# Refining a minibinder against a Leptospira oxidoreductase

The target is an FAD-binding domain protein from Leptospira, annotated as an oxidoreductase. The sequence used here may be just one domain of it.

Target sequence: MTKFSKRAEIKNICKKNGSVIITFVSKNGPLNFLGGQYIILNSGLKTKDGKEIKRAYSIFSSDAQQEEFQICIQPVKGGIISNHIPNLAIGSELEFSGPWGKFFENPNWPKKGKFF

Starting minibinder, 94 residues: MQFYLNLTAEDYKEIKDLSDMADLLKKKIKESEYSKFIDLEDATIYVSKDDFEDVGMTIFELLLITKNGDRYLFEAGYEKNSDTFQMSGNKLEN

In silico complex, binder last:
């Protein structure tokens, strides 16, 4: 089956206090996400049976920026995915899907537009 | 250009296999204004499904290829906690 996920390029990796913040540039144009949404990232790794390993990450950055987005990874001891992605080179491209998640059930959140 | 299609939780519950999901996409396009732009005659639809237990999501990815070679990527997500099913799509550059 042909892969058709969106692609993101690693622009920056910032390791701080046991967390890793990764900035991606969307290769398919603006994400049009809202605060509280997440993406599904293809790690680039496969199981023993050849199945691609994908993980959900909340979008860490403000929805005021739609061409770039950040995720925050908490590496865990012995965690293959959480230790793999932070060690990728700047410029690496990963497939992803999204944005996902439901924020429209909160009547206090804006449904569209900009935040000041 | 992004396309949005109205799905319901009942739509999700009727999906038994990937061909049902492909049929649902065609039905929703036909019911939408996008039927003016997306020619479904002799179109091919590739479908995949993934479950994401940590967020309670099931996601279908659908690649629609028209007879003329136009390509569209649709993503449909069912969120268990809210019992909601939503779909959006984009035309891919050739």
């Amino acid at each position: 089956m042909t892969k058709f996920s969106k692609r993101a390029e690693i622009k920056n990796i910032c390791k701080k206090n046991g967390s890793v913040i990764i900035t991606f540039v969307s290769k398919n144009g603006p994400l049009n996400f809202l605060g509280g949404q997440y993406i599904i990232l293809n790690s680039g790794l496969k199981t023993k049976d050849g199945k691609e390993i994908k993980r959900a990450y909340s979008i860490f950055s403000s929805d005021a920026q739609q061409e770039e987005f950040q995720i925050c990874i908490q590496p865990v001891k012995g965690g293959i995915i959480s230790n793999h992605i932070p060690n990728l080179a700047i410029g690496s491209e990963l497939e992803f899907s999204g944005p996902w998640g439901k924020f429209f059930e909160n009547p206090n959140w804006p449904k569209k537009g900009k935040f000041f | 250009m992004q396309f949005y299609l109205n799905l319901t939780a009942e739509d999700y519950k009727e999906i038994k296999d990937l061909s049902d999901m492909a049929d649902l996409l065609k039905k929703k396009i036909k019911e939408s204004e996008y039927s003016k732009f997306i020619d479904l005659e002799d179109a091919t639809i590739y479908v995949s499904k993934d479950d994401f237990e940590d967020v309670g999501m099931t996601i279908f990815e659908l690649l629609l290829i028209t007879k003329n070679g136009d390509r569209y990527l649709f993503e449909a997500g069912y969120e268990k906690n809210s019992d909601t099913f939503q779909m959006s799509g984009n035309k891919l550059e050739n």

The site combines hydrophobic side chains (target F4, Y38, I40, A56 and W100) with polar ones (target S5, K54 and S97), and the binder meets it mainly with its strands. All complexes here are modeled, so structures and binding outcomes alike are predictions, not measurements.

Each step makes a few changes to the baseline, the best design so far. Residues belong to the binder unless labeled as the target's.

## The helices and outer contacts

Step 1 makes K13Y in the first helix and L92Q in a loop near the C-terminus. Their predicted affinity exceeds that of the starting design. Position 13 has no stable target contact before or after, while Q92 brushes target N28, a polar neighbor that leucine did not engage. L73 and E75 also gain contact with target K6. These small differences do not reveal which change matters, and both enter the baseline.

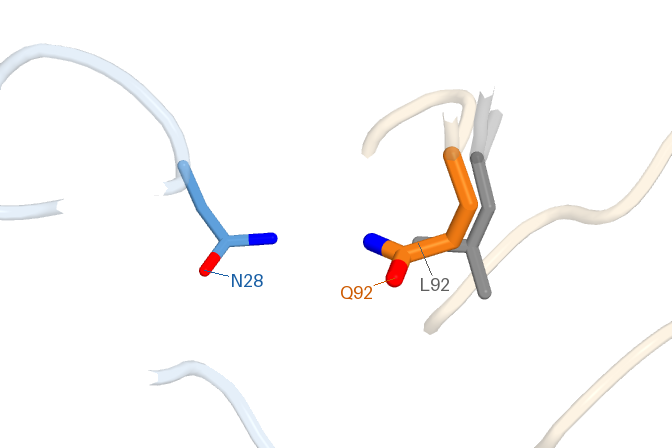
L92Q near target N28, with the old side chain in gray, the new one in orange and the target in blue. Dashes in these pictures mark polar contacts in a single prediction; a bond that most other predictions lack is treated as absent in the text.

Step 2 pairs E33S in the third helix with R71Q in strand 4. In the model, they seem to hurt binding. S33 newly grazes target F116, and Q71 gives up the arginine's faint contact with target T2 and K3. Elsewhere, M57, E79 and T84 all lose target F103. Leaving that ring may explain the decline, though the link to either change is unclear. Both are dropped.

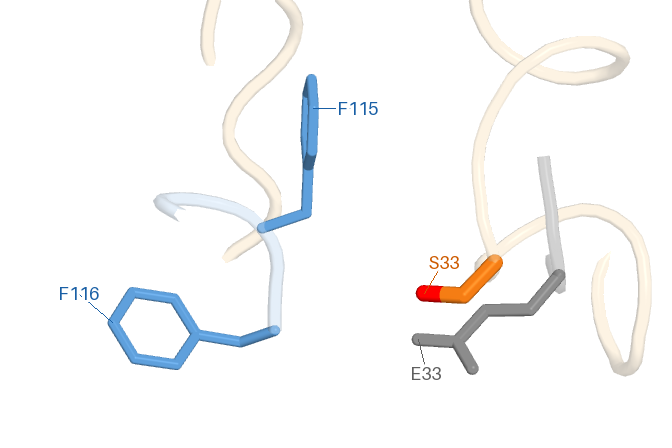
E33S with target F115 and F116.

## The first strand and the loop at position 55

Step 3 tries Y4P and E79N. This variant should bind far less tightly than the baseline, and it cannot be placed reliably on the target. Y4 in strand 1 had hydrogen-bonded to target N32 and rested against target W109 and P110, while E79 in strand 4 lay against target F103. Proline lacks both the aromatic ring and the hydroxyl, and tends to disrupt strands, although the shorter N79 could also contribute. The baseline stands.

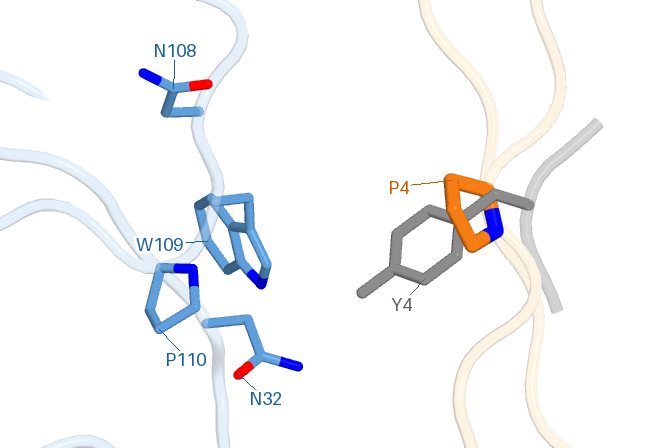
Y4P with target N32, N108, W109 and P110.

Step 4 combines Q2N and V55L, and the predicted affinity improves. Q2 in strand 1 only skimmed the target, whereas N2 hydrogen-bonds to the backbone of target P30. In the loop, L55 trades valine's contact with target Y38 for target I40 and A56, a plausible fit for a longer hydrophobic side chain. Q86 and M87 gain hydrogen bonds to target F103 and W109, respectively, although I59 loses target I40 and L73 loses target S5. Both changes are kept.

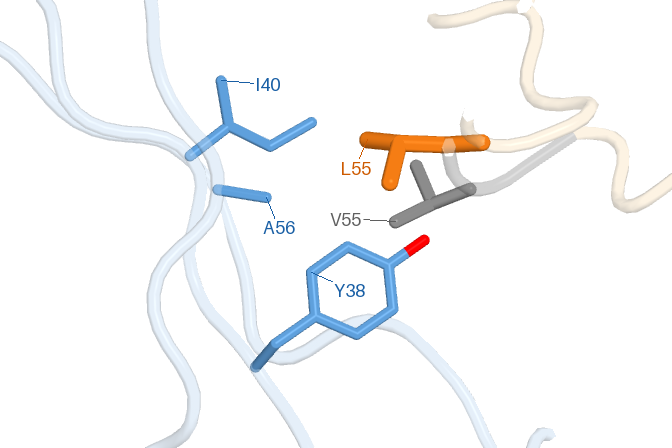
V55L with target Y38, I40 and A56.

## The second and third strands

Step 5 introduces V47A, D50Q and L63P. This form is predicted to perform far worse than the baseline. D50's salt bridge to target K54 becomes a hydrogen bond from neutral Q50, and A47 loses a slight contact with target F4. P63 still touches that ring, but the binder shifts, Y46 leaves it, and E61 loses its hydrogen bond to target S5. The lost charge and a proline in strand 3 are both plausible causes. None is retained.

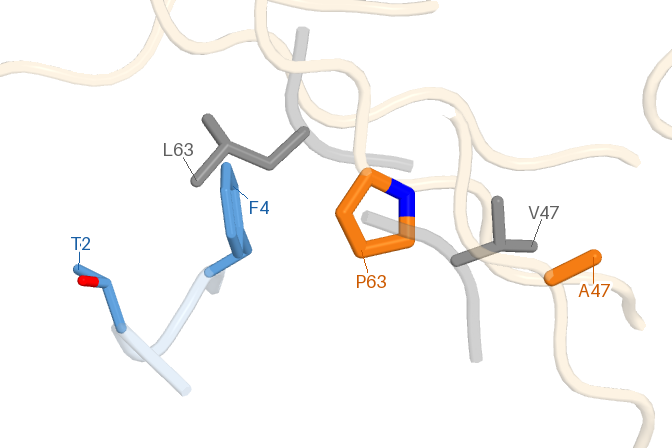
L63P and V47A with target T2 and F4.

Step 6 makes F52W and Q86A. Their computed affinity trails the baseline's by a wide margin. W52 keeps target I40 and K54 and adds target R55. A86, in strand 5, stays against target F103 and W109 but cannot make the glutamine's hydrogen bond to the former's backbone. M87's bond to target W109 also goes. Extra bulk apparently does not offset these losses, and may itself be a burden. Both are discarded.

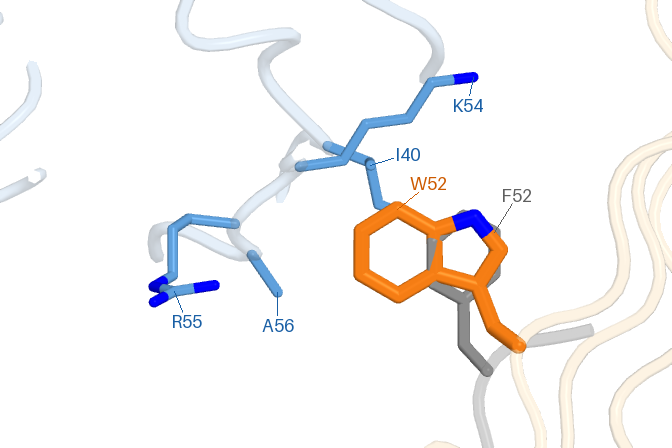
F52W with target I40, K54, R55 and A56.

Step 7 tests S48G and E61F, which seem to weaken predicted binding. The binder docks differently: G48 grazes target K112 and G113 instead of target F4, and F61 only brushes target W109. E61 had nestled against target F4 and S5 and hydrogen-bonded to the serine, a bond that a phenyl ring cannot supply. The baseline is unchanged.

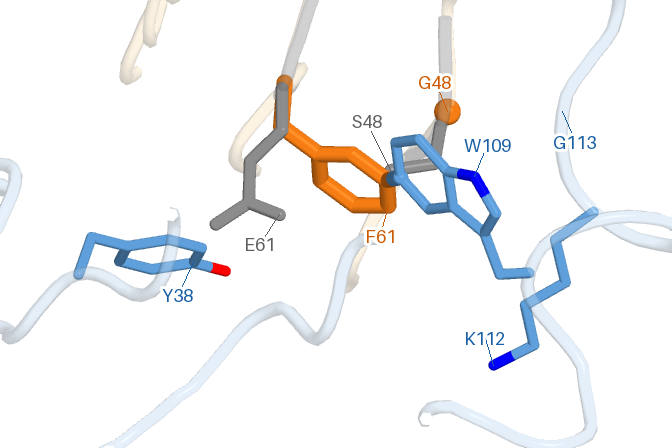
E61F and S48G with target Y38, W109, K112 and G113, the old binder overlaid on the new pose.

Step 8 brings L5W and E61K. The variant should bind less tightly than the baseline. W5 loses the leucine's light touch on target W109. In another altered pose, K61 lies against target Y38 and F103 and hydrogen-bonds to target S58 and the backbone of target G36. Together with step 7, this suggests that E61 helps position the binder, though neither step isolates it. Neither change stays.

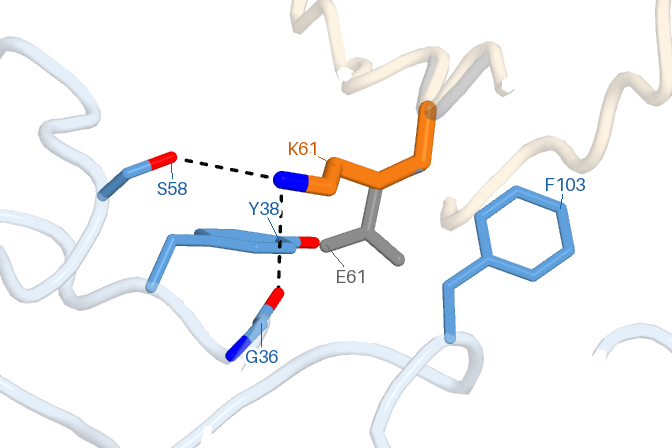
E61K with target G36, Y38, S58 and F103, the old binder overlaid on the new pose.

## Around the target's aromatic side chains

Step 9 applies V47L, E79K and Q86E. Predicted affinity declines sharply, and no dependable complex emerges. V47 was marginal to the interface, but E79 and Q86 both touched target F103. One now reverses its charge, and the other loses the amide that could donate a hydrogen bond to the target backbone. Without a pose, these remain possible explanations only. All are set aside.

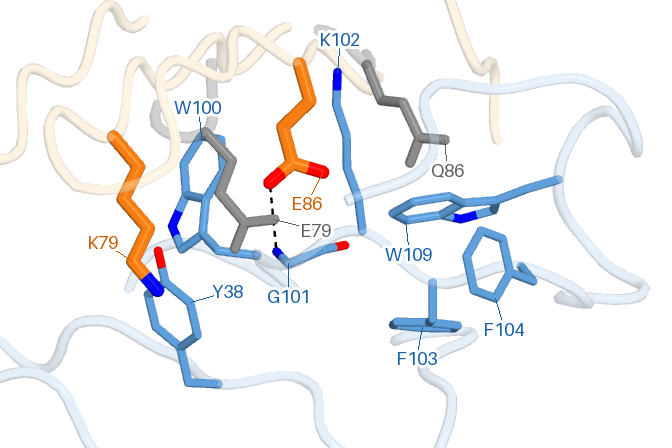
Q86E and E79K with target Y38, W100, G101, K102, F103, F104 and W109.

Step 10 joins L73T with S88E. Against the target, this form is expected to fare far worse than the baseline, and its placement is uncertain. L73 had leaned on target F4, and S88 on target W109. Threonine offers less hydrophobic surface, while glutamate brings bulk and charge beside an aromatic ring, so either could be costly. The baseline remains.

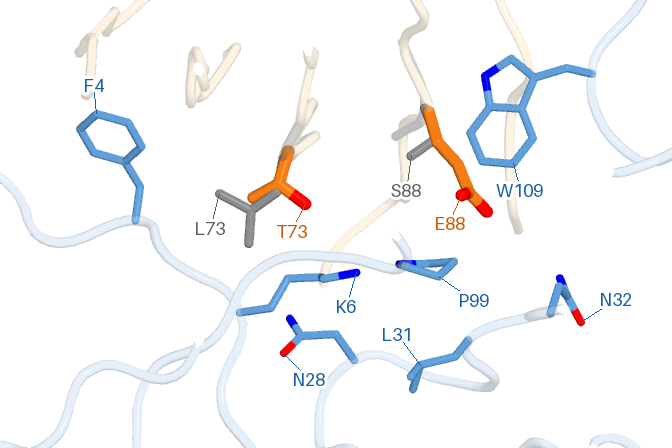
L73T and S88E with target F4, K6, N28, L31, N32, P99 and W109, the variant overlaid on the earlier design's pose.

Step 11 makes L55I, M57F and M87I. Their predicted affinity falls far below the baseline's, again without a trustworthy pose. L55 had touched target I40 and A56, M57 target W100 and F103, and M87's backbone had bonded to target W109. Replacing flexible methionines with a rigid ring and a branched side chain may spoil the fit, but the effects cannot be separated. None carries forward.

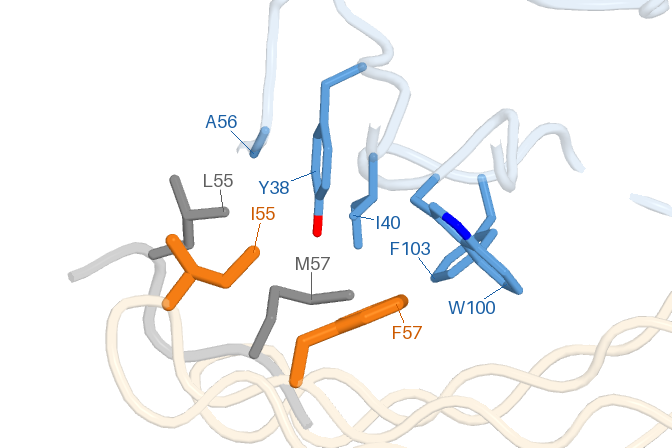
M57F and L55I with target Y38, I40, A56, W100 and F103.

Step 12 tries A76I and Q86M, which seem to hurt modeled binding badly. No reliable arrangement is found. A76, in strand 4, only grazed target W100, and isoleucine may be too large there. Methionine is about as long as Q86 but lacks its amide for bonding to the backbone of target F103. Both are dropped.

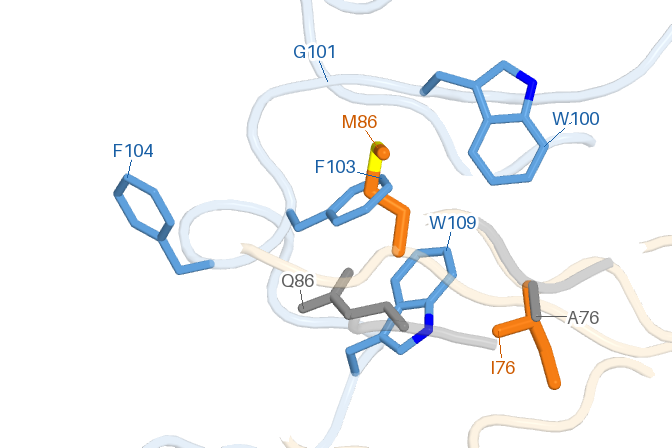
Q86M and A76I with target W100, G101, F103, F104 and W109, the variant overlaid on the earlier design's pose.

## The acidic contacts and the hydrophobic patch

Step 13 combines D50E, E61D and E79Q. The variant should bind far less tightly than the baseline. E50 preserves the salt bridge to target K54, but the shorter D61 keeps only target F4 and loses target S5. Q79 leaves target F103, and the hydrogen bonds from Q86 and M87 disappear. Even conservative substitutions can disturb an interface, and at position 61 reach appears to matter beyond charge. The baseline holds.

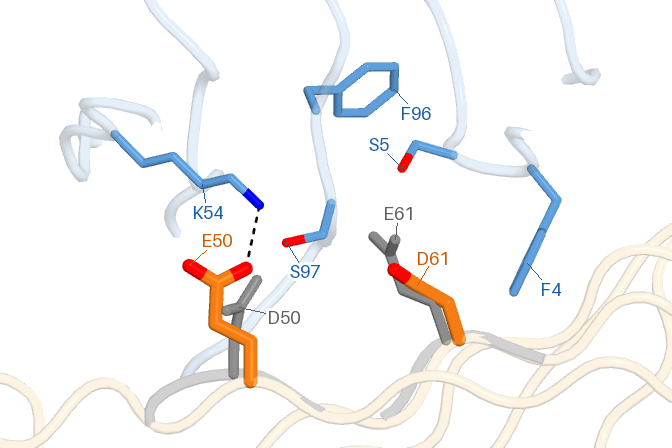
E61D and D50E with target F4, S5, K54, F96 and S97.

Step 14 introduces S48T, F52L and L55I, and the computed affinity improves. T48, with an extra methyl group, settles against target F4, which serine only grazed. L52 retains target I40 and K54 with less bulk, and I55 adds target R55 to its contacts. M57 now reaches target I40. E79 and Q86 give up, respectively, their contact and hydrogen bond with target F103, while E79 bonds to target Y38 and N90 to the backbone of target N28. All three changes enter the baseline, which suggests that L55I alone did not cause the loss in step 11.

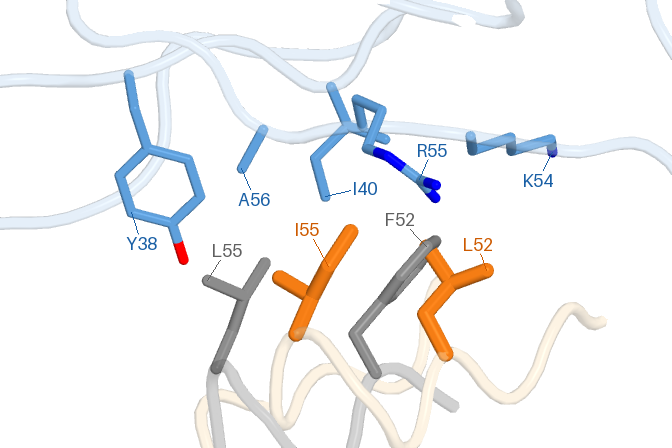
L55I and F52L with target Y38, I40, K54, R55 and A56.

Step 15 pairs N2V with M57T. This form is predicted to perform far worse than the baseline. N2 by now touches the target only lightly, as does V2. T57 keeps target I40 and hydrogen-bonds to target Y38, but no longer reaches target W100. Y4, T48 and S88 lose contacts too. The new bond seems a poor trade for methionine's long hydrophobic reach, and both changes are discarded.

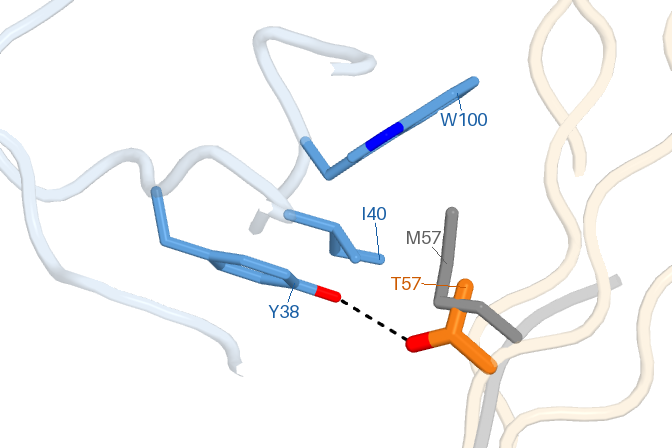
M57T with target Y38, I40 and W100.

## Across the binding face

Step 16 makes Y4L, Y46K and L52Y. Their expected affinity trails that of the baseline. L4 loses the hydrogen bond to target N32 and the contacts with target N108 and W109, and K46 leaves target F4. As the binder shifts, Y52 gains target F4 and a hydrogen bond to target K54 but abandons target I40. The original tyrosines probably suit their aromatic partners better. None of the changes is kept.

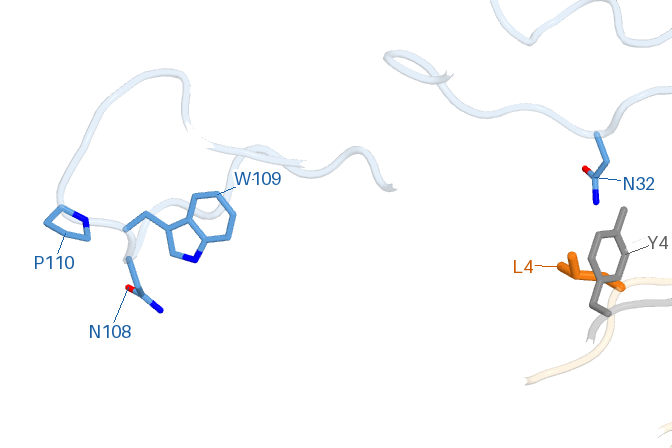
Y4L with target N32, N108, W109 and P110.

Step 17 tests V47A and I59V, which seem not to matter for predicted binding. A47 still grazes target F4, and V59 still lies against target W100, although Y4, N6 and S88 lose some contacts. Both positions appear to tolerate trimming, so V47A is unlikely to explain step 5. With no gain, the baseline stays.

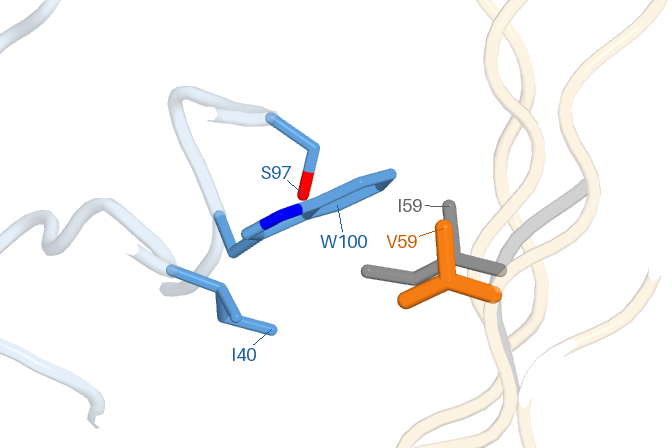
I59V with target I40, S97 and W100.

Step 18 applies L52F, Q86N and S88E. The variant should bind less tightly than the baseline. In a different pose, F52 keeps target I40 but exchanges target K54 for target W100. Q86 had bonded to the backbone of target P99 amid target W100, F103 and W109, whereas the shorter N86 meets target R55. E88 leaves target W109 and bonds to the backbone of target S58. Strand 5 seems to have lost its hold on the aromatic cluster, and the changes are dropped.

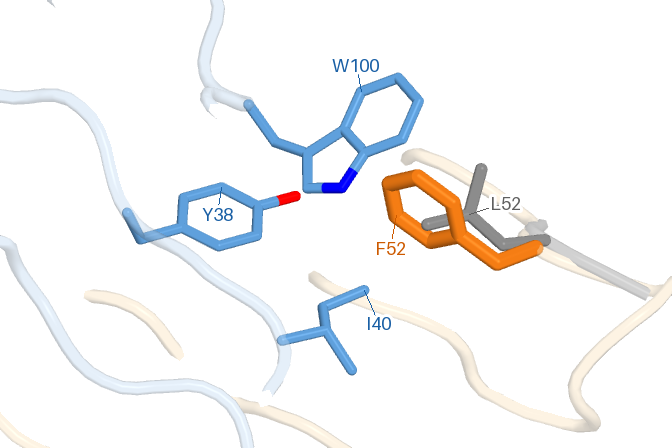
L52F with target Y38, I40 and W100, the old binder overlaid on the new pose.

## What this target wants

The best design comes from step 14 and differs from the start by Q2N, K13Y, S48T, F52L, V55I and L92Q. It is predicted to bind far better than the starting design, with a confidently modeled interface.

Final sequence: MNFYLNLTAEDYYEIKDLSDMADLLKKKIKESEYSKFIDLEDATIYVTKDDLEDIGMTIFELLLITKNGDRYLFEAGYEKNSDTFQMSGNKQEN

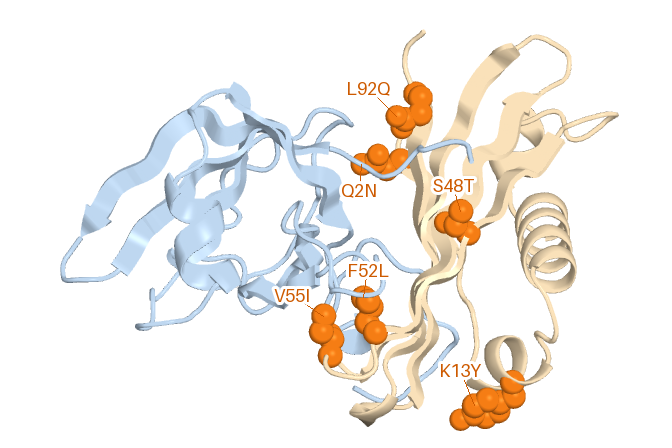
The final complex, with the target in pale blue, the binder in pale orange and the side chains that differ from the start as orange spheres.

Because changes always come in groups, preferences at single positions are inferences. The predictions favor aliphatic side chains over target I40 and W100: L52, I55, a long, flexible M57, and isoleucine or valine at 59. Around target F4, they favor Y46, T48, L63 and L73, and beside target W109, the aromatic Y4 and the small S88.

Polar groups appear to set the alignment. The favored design pairs D50 with target K54, D54 with target R55 and E75 with target K6, and hydrogen-bonds E61 to target S5 and E79 to target Y38. Q86 reaches the target backbone from among its aromatic rings, and the backbone of M87 bonds to target W109.

The predictions argue against prolines in the contacting strands, bulkier rings at 52, and shortening or replacing M57. Every variant that replaces Y4, E61, E79 or Q86 is also predicted to bind less well. They favor keeping those residues and making modest adjustments to hydrophobic shape around them.